Scientist: The target is an SRPBCC domain-containing protein from Sphingobacterium.

Target sequence: MEDQHFYQFDIQGNQLTIKRSYNGSLAQVWRAYTDAEILDLWWAPKPWKCETKYQDFVPGGTWLYAMKGPENETHWSIFKYNTINPQESFSGTDAFTDEQGHINTSFPQSNWNTSFEEKDNGTLVTNICTFENEDAMNQLLEMGFKEGYEMGQSNLDALLKEGF

Starting minibinder: MATLRELLRELKRAKAEILRRKDLSPQERFALYFDFVMKFHDAAKEAGAANAADIVRIQRRVFPGVVFDGDDDYDFDDVDLR

A model of the two together, with the target as the first chain:
Amino acid sequence: MEDQHFYQFDIQGNQLTIKRSYNGSLAQVWRAYTDAEILDLWWAPKPWKCETKYQDFVPGGTWLYAMKGPENETHWSIFKYNTINPQESFSGTDAFTDEQGHINTSFPQSNWNTSFEEKDNGTLVTNICTFENEDAMNQLLEMGFKEGYEMGQSNLDALLKEGF
Amino acid sequence: MATLRELLRELKRAKAEILRRKDLSPQERFALYFDFVMKFHDAAKEAGAANAADIVRIQRRVFPGVVFDGDDDYDFDDVDLR
Repeated sequence: MEDQHFYQFDIQGNQLTIKRSYNGSLAQVWRAYTDAEILDLWWAPKPWKCETKYQDFVPGGTWLYAMKGPENETHWSIFKYNTINPQESFSGTDAFTDEQGHINTSFPQSNWNTSFEEKDNGTLVTNICTFENEDAMNQLLEMGFKEGYEMGQSNLDALLKEGF
Repeated sequence: MATLRELLRELKRAKAEILRRKDLSPQERFALYFDFVMKFHDAAKEAGAANAADIVRIQRRVFPGVVFDGDDDYDFDDVDLR
């Protein structure tokens, strides 16, 4: 039996709106998006792996992590948390970086608002991702962001089936 | 220092190599694309691409979408690199 998921990927101006339901409780899905040990299990599109260097999950804190490819290709990113409303929403700024968290200005930065809502037999996650302008957004899209994010969403489906 | 024209040639070669990897799944081909495109955007900025729109325009001449379905000739002679 294949699960049907609500999914929407919408582009308006300099903003992406991504809505996706998951077959997991609010607490599980919240943890999957906020606990680095769980993020490391699903965030990267396979065969890439997510490896967290440091996470301080508080307002003003950071998540510094790498996506590592099968031949040790390594690309660093940072998420700087702004607001955190437990099991409701969080926000922050995402950027590509070096290993020390210095922002790489060759790539766009984005502002994220991620919210969580119970829906019948699962959890609906809404991501609103805002860029400086349309060109910055298009740069991220042309790097394959949509395809990579969808692969991560599928990884989370599988992880939720296994349980954690 | 690589020029944008040289980077375009390397991008075309990378696309052809990815498309030839019929032994790989679509997800594995995406993984090769991801590493390459990260390096390309970084190198293009260092080579003097003026902004994100220039990088995207150059890339779209070779990859008109991220999907690797094995098509499209590109004419990148018309890319304004001056």

Colleague: All structures and binding outcomes here are computational predictions, and none has been measured.

Scientist: Tell me plainly whether F30->Y, in the binder's second helix, helps or harms binding.

Colleague: Neither, really, by prediction. Both rings lie against the target's P45, G144, E147, G148 and M151. Tyrosine adds a hydrogen bond to the G144 backbone without apparent benefit, so the starting design remains the incumbent.

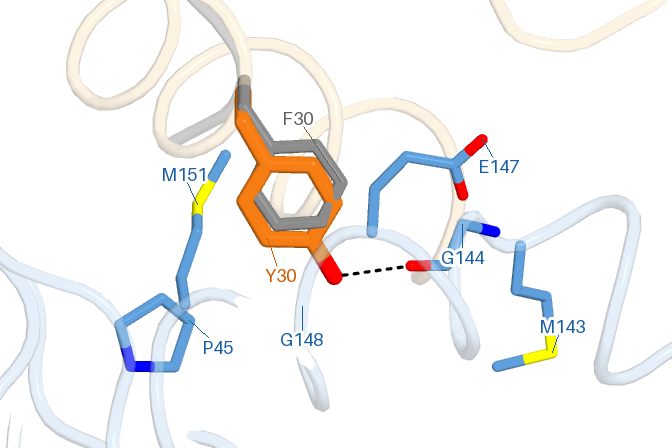
F30->Y, with the old side chain gray, the new one orange and target residues, including P45, G144 and M151, blue. Here and below, any dashes link polar atoms that lie close in one sampled model; the text goes by what most predictions agree on, which may be fewer bonds.

Scientist: Can F34->E, in the same helix, be regarded as beneficial?

Colleague: No, it is predicted to be severely detrimental. Phenylalanine rests on the target's W48 and M67, whereas the glutamate variant has no reliable binding pose. A charge probably suits that hydrophobic surface poorly.

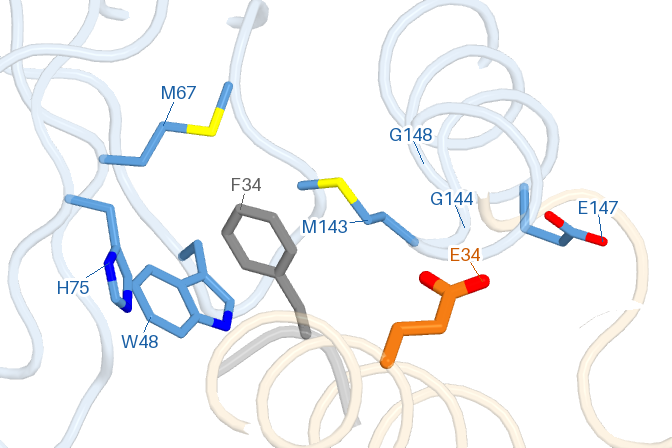
F34->E laid onto the earlier pose, near target W48, M67 and H75.

Scientist: Does A31->G, also in helix two, weaken or strengthen the association?

Colleague: It strengthens the modelled association and becomes the incumbent. Alanine contacts the target's P47 and W48, with a backbone hydrogen bond to W48. Glycine only grazes W48, but binder E28 now reaches P47. Removing the methyl group may let the helix settle more comfortably.

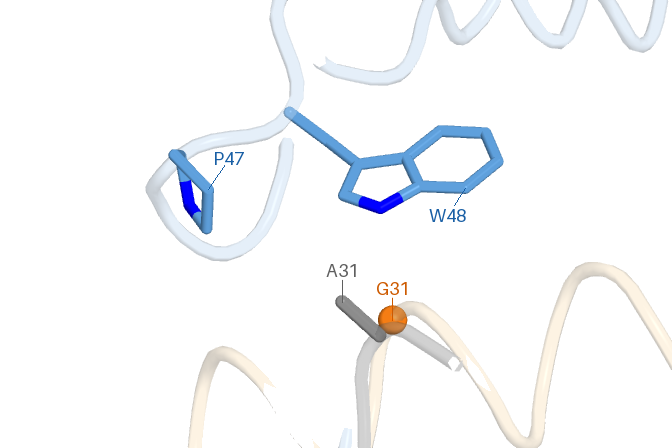
A31->G beside target P47 and W48.

Scientist: Which way does affinity move with R60->K, in the third helix?

Colleague: Predicted affinity stays put. Both residues lie against the target's E142 and form a salt bridge with it, so either positive side chain seems adequate. The incumbent keeps arginine.

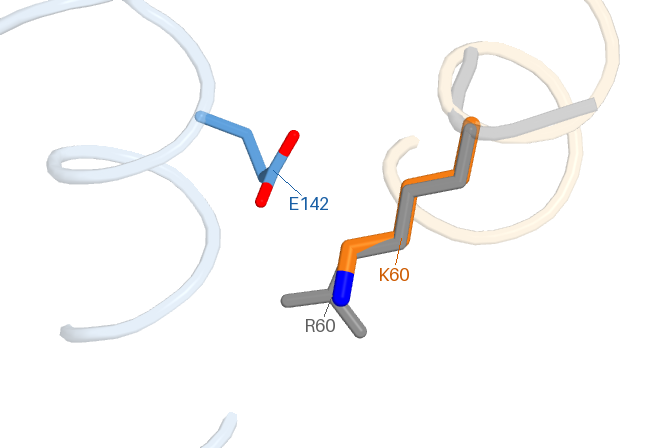
R60->K beside target E142.

Scientist: With G31 in the binder, does F30->Y help or harm?

Colleague: Neither, the prediction says. Tyrosine again preserves the ring's contacts and hydrogen-bonds to the backbone of target G144, with too little effect to displace the incumbent.

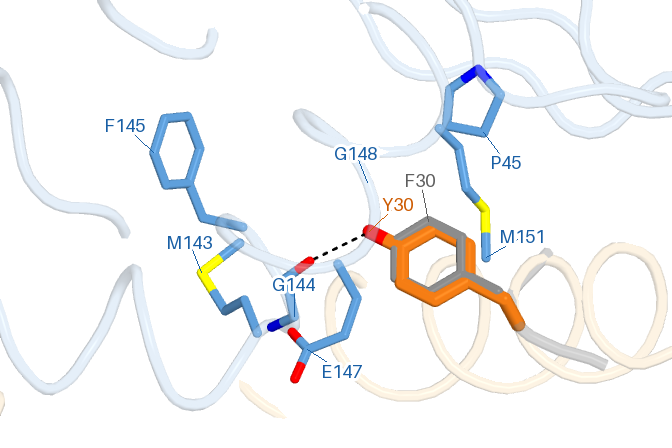
F30->Y among target P45, G144, F145 and M151.

Scientist: Is F30->M beneficial for engaging the target?

Colleague: No, computed binding is far worse, and no dependable pose emerges. Methionine is hydrophobic too, but may not replace a flat ring lying across the target's G144 and G148, where the absence of side chains exposes the backbone.

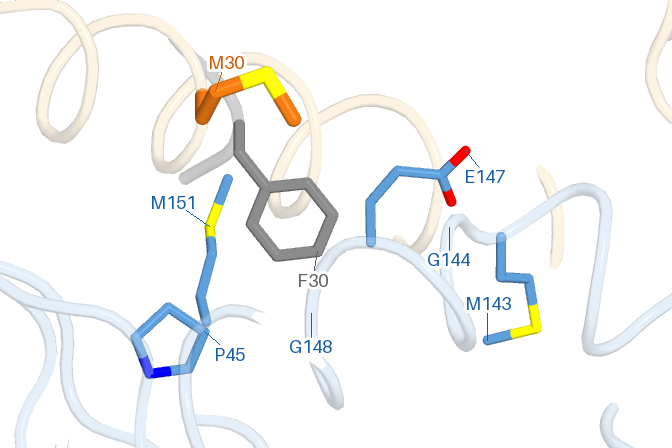
F30->M laid onto the earlier pose, near target G144, G148 and M151.

Scientist: Does D35->S, in helix two, weaken or strengthen binding?

Colleague: It weakens predicted binding. Aspartate sits near the like charge of target E73, but also contacts W48 and hydrogen-bonds to H75. Serine hydrogen-bonds to E73 instead, giving up both other partners, and binder F34 loses the H75 contact it has in the incumbent. Those losses seem to outweigh any relief from repulsion.

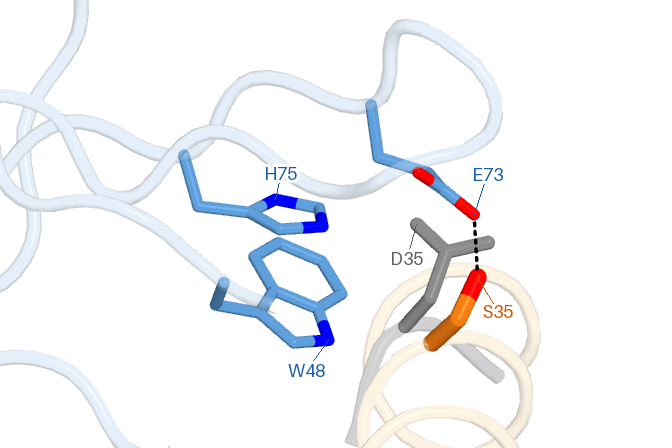
D35->S beside target W48, E73 and H75.

Scientist: Where does affinity go with A52->K, in helix three?

Colleague: Sharply downward, in the model. Alanine nestles against the target's D135 and Q139, while lysine only brushes Q139. Binder H41 also loses target M143, and binder V56 loses target E142. Despite the acidic neighbour, the long side chain probably disrupts a close fit.

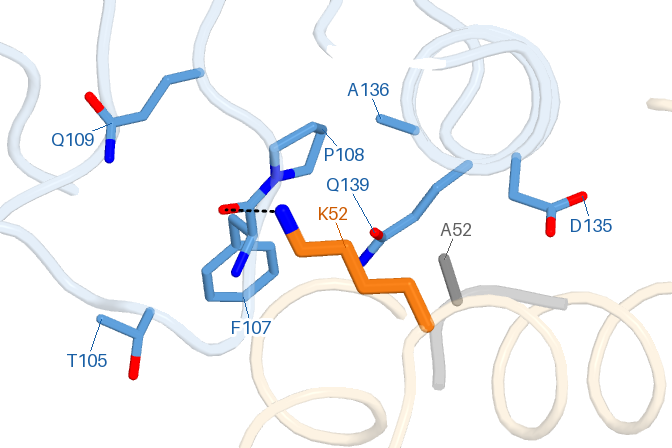
A52->K near target D135, A136 and Q139.

Scientist: Does F30->V help or harm?

Colleague: It harms predicted binding badly, leaving no trustworthy pose. Valine is short, branches next to the backbone and is less suited to a helix, so it may fit poorly where the ring spans target P45 to M151.

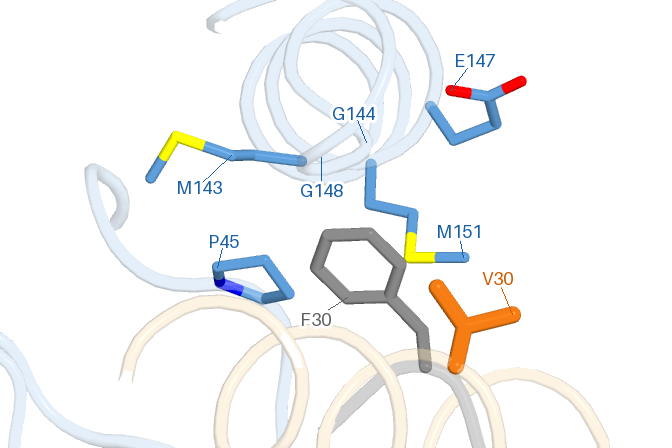
F30->V laid onto the earlier pose, near target P45, G144 and M151.

Scientist: Can Q27->E, early in helix two, be counted as beneficial?

Colleague: No, it is computed to be inconsequential. Glutamate and glutamine have similar shapes and both touch the target's M151, so the charge appears to matter little. The incumbent keeps glutamine.

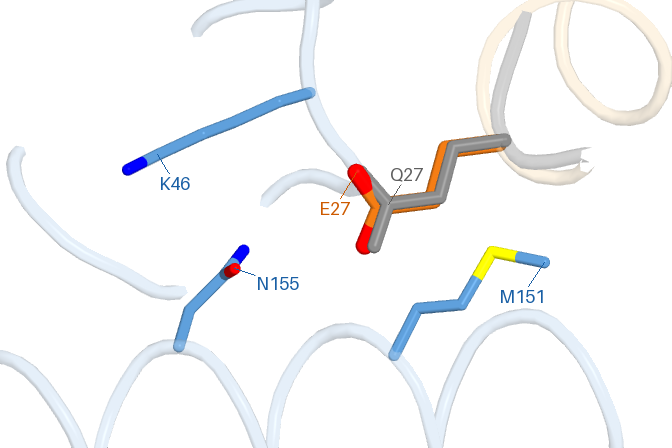
Q27->E near target K46, M151 and N155.

Scientist: Does F34->I weaken or strengthen the association?

Colleague: It greatly weakens the predicted association, and the binder cannot be placed reliably. The incumbent's ring meets target W48 and H75. Since isoleucine fares badly as glutamate does, hydrophobicity alone seems insufficient, and the ring's shape probably matters.

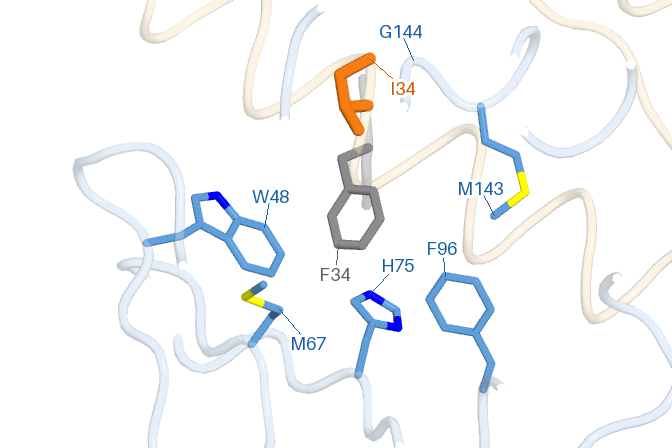
F34->I laid onto the earlier pose, near target W48, M67 and H75.

Scientist: Which direction does affinity take with F30->Q?

Colleague: It is expected to stay about level, so the incumbent stands. Of the ring's target partners, glutamine retains only M151, while binder M38 gains target M143. A ring is therefore not essential here, and the contacts do not explain why glutamine is tolerated when methionine and valine are not.

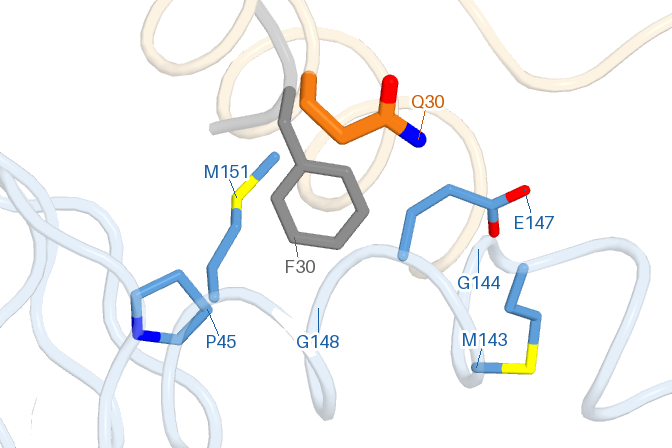
F30->Q near target P45, G144 and M151.

Scientist: Does I55->L, in helix three, help or harm?

Colleague: It harms modelled binding. Isoleucine just skims the target's Q139, and leucine makes no persistent target contact. So small a change hardly explains the drop, though packing within the binder might contribute.

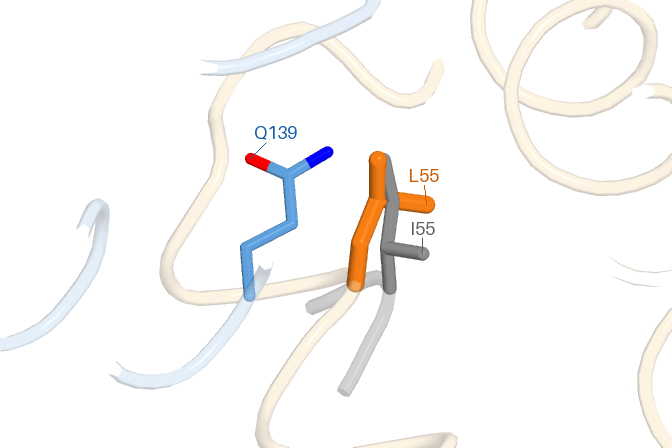
I55->L near target Q139.

Scientist: Is Y33->T, in helix two, beneficial?

Colleague: No, the prediction is far worse, with no credible pose. Tyrosine lies against target M143 and hydrogen-bonds to the E142 backbone. Threonine keeps a hydroxyl but lacks the ring's bulk and reach.

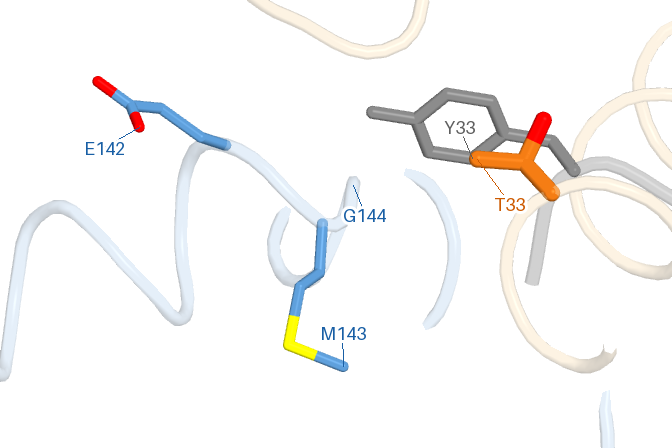
Y33->T beside target E142, M143 and G144.

Scientist: Does G31->K weaken or strengthen binding?

Colleague: It weakens computed binding drastically, and the pose becomes uncertain. Glycine sits just within reach of target W48. Given that it also outperforms alanine, there is probably little room here for a side chain.

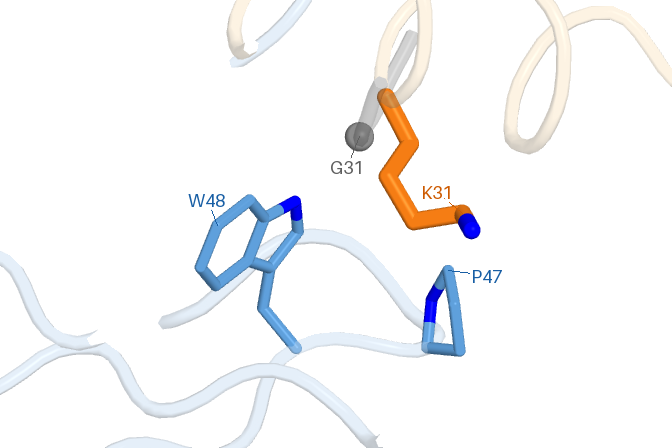
G31->K beside target P47 and W48.

Scientist: How does affinity move with F30->I?

Colleague: Steeply downward, by prediction, with no convincing pose to replace the ring's fit around target G144 and G148. Isoleucine shares valine's branching, which may hurt, although that cannot account for methionine.

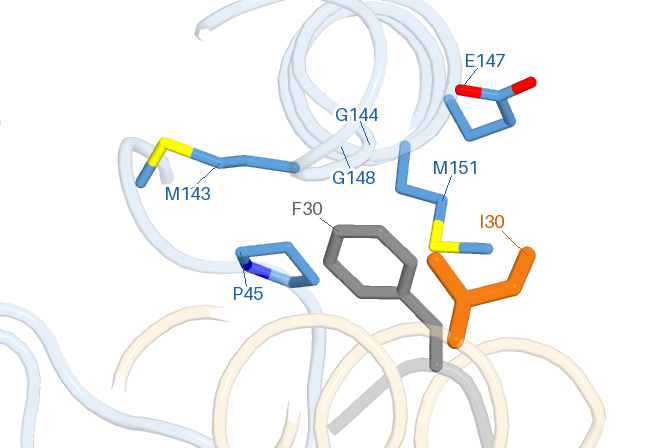
F30->I laid onto the earlier pose, near target G144, G148 and M151.

Scientist: Does M38->Q, in helix two, help or harm?

Colleague: It does great harm to predicted binding. Methionine fits against the target's H75, F96 and F107. With glutamine the binder adopts a different pose, and only the F107 contact remains from that set. A polar amide probably suits this aromatic cluster poorly.

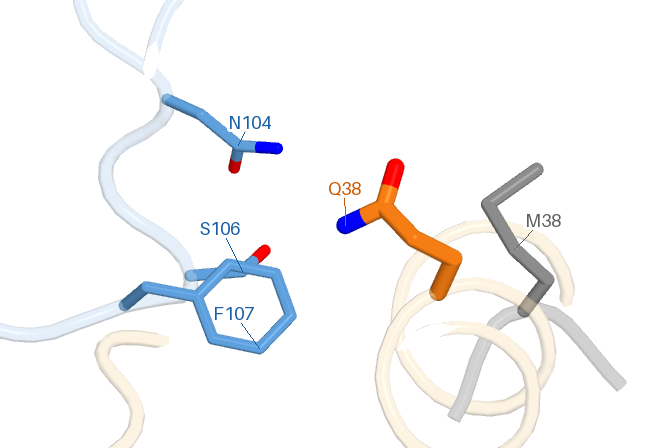
M38->Q with the old binder laid onto the new pose, near target N104, S106 and F107.

Scientist: Can Y33->F be regarded as beneficial?

Colleague: Yes, it is predicted to be highly beneficial and becomes the incumbent. The hydrogen bond to the target's E142 backbone disappears, and the ring only lightly touches E142, M143 and G144. Binder M38 gains target M143. Binder D42 trades its hydrogen bond to target S106 for one involving backbone, and binder K45 leaves S106. Together with the threonine result, this suggests the ring is useful, while its hydroxyl may hold the binder in a less favorable position.

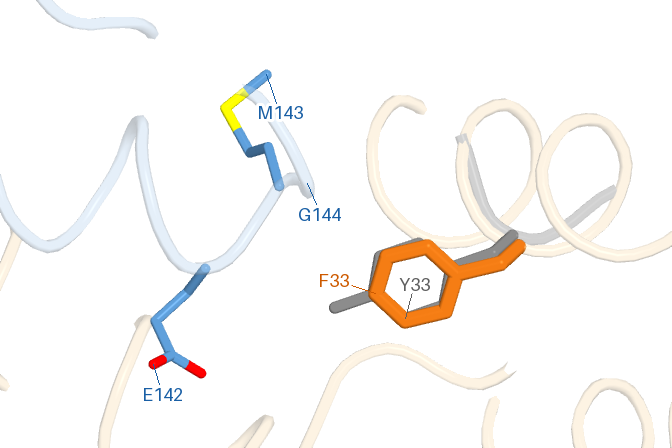
Y33->F beside target E142, M143 and G144.

Scientist: Which design is best overall?

Colleague: The one carrying A31->G and Y33->F. Its interface is confidently modelled, and its predicted binding is far better than the starting design's.

Final sequence: MATLRELLRELKRAKAEILRRKDLSPQERFGLFFDFVMKFHDAAKEAGAANAADIVRIQRRVFPGVVFDGDDDYDFDDVDLR

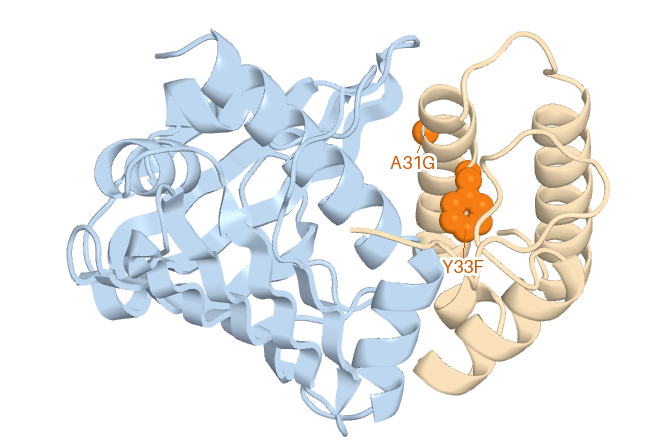
The final complex, with the target pale blue, the binder pale orange and the side chains that differ from the start as orange spheres.

Scientist: What does this target want from a binder?

Colleague: The predictions favor a second helix that presents F34 to target W48 and H75, M38 to the aromatic cluster around F96 and F107, and D35 to H75. They prefer glycine at binder position 31 and a ring without a hydroxyl at 33. Position 30 accepts phenylalanine, tyrosine or glutamine. Binder H41 and D42 extend the interface to target Q139 and the N104 to F107 loop, though neither is varied here.

In the third helix, the predictions favor small A52 against target D135 and Q139, and isoleucine over leucine at 55. Either arginine or lysine at 60 pairs with target E142.

They argue against lysine at binder positions 31 and 52, methionine, valine or isoleucine at 30, removing the rings at 33 or 34, serine at 35 and glutamine at 38. Across these models, a close fit appears to count for more than an extra hydrogen bond.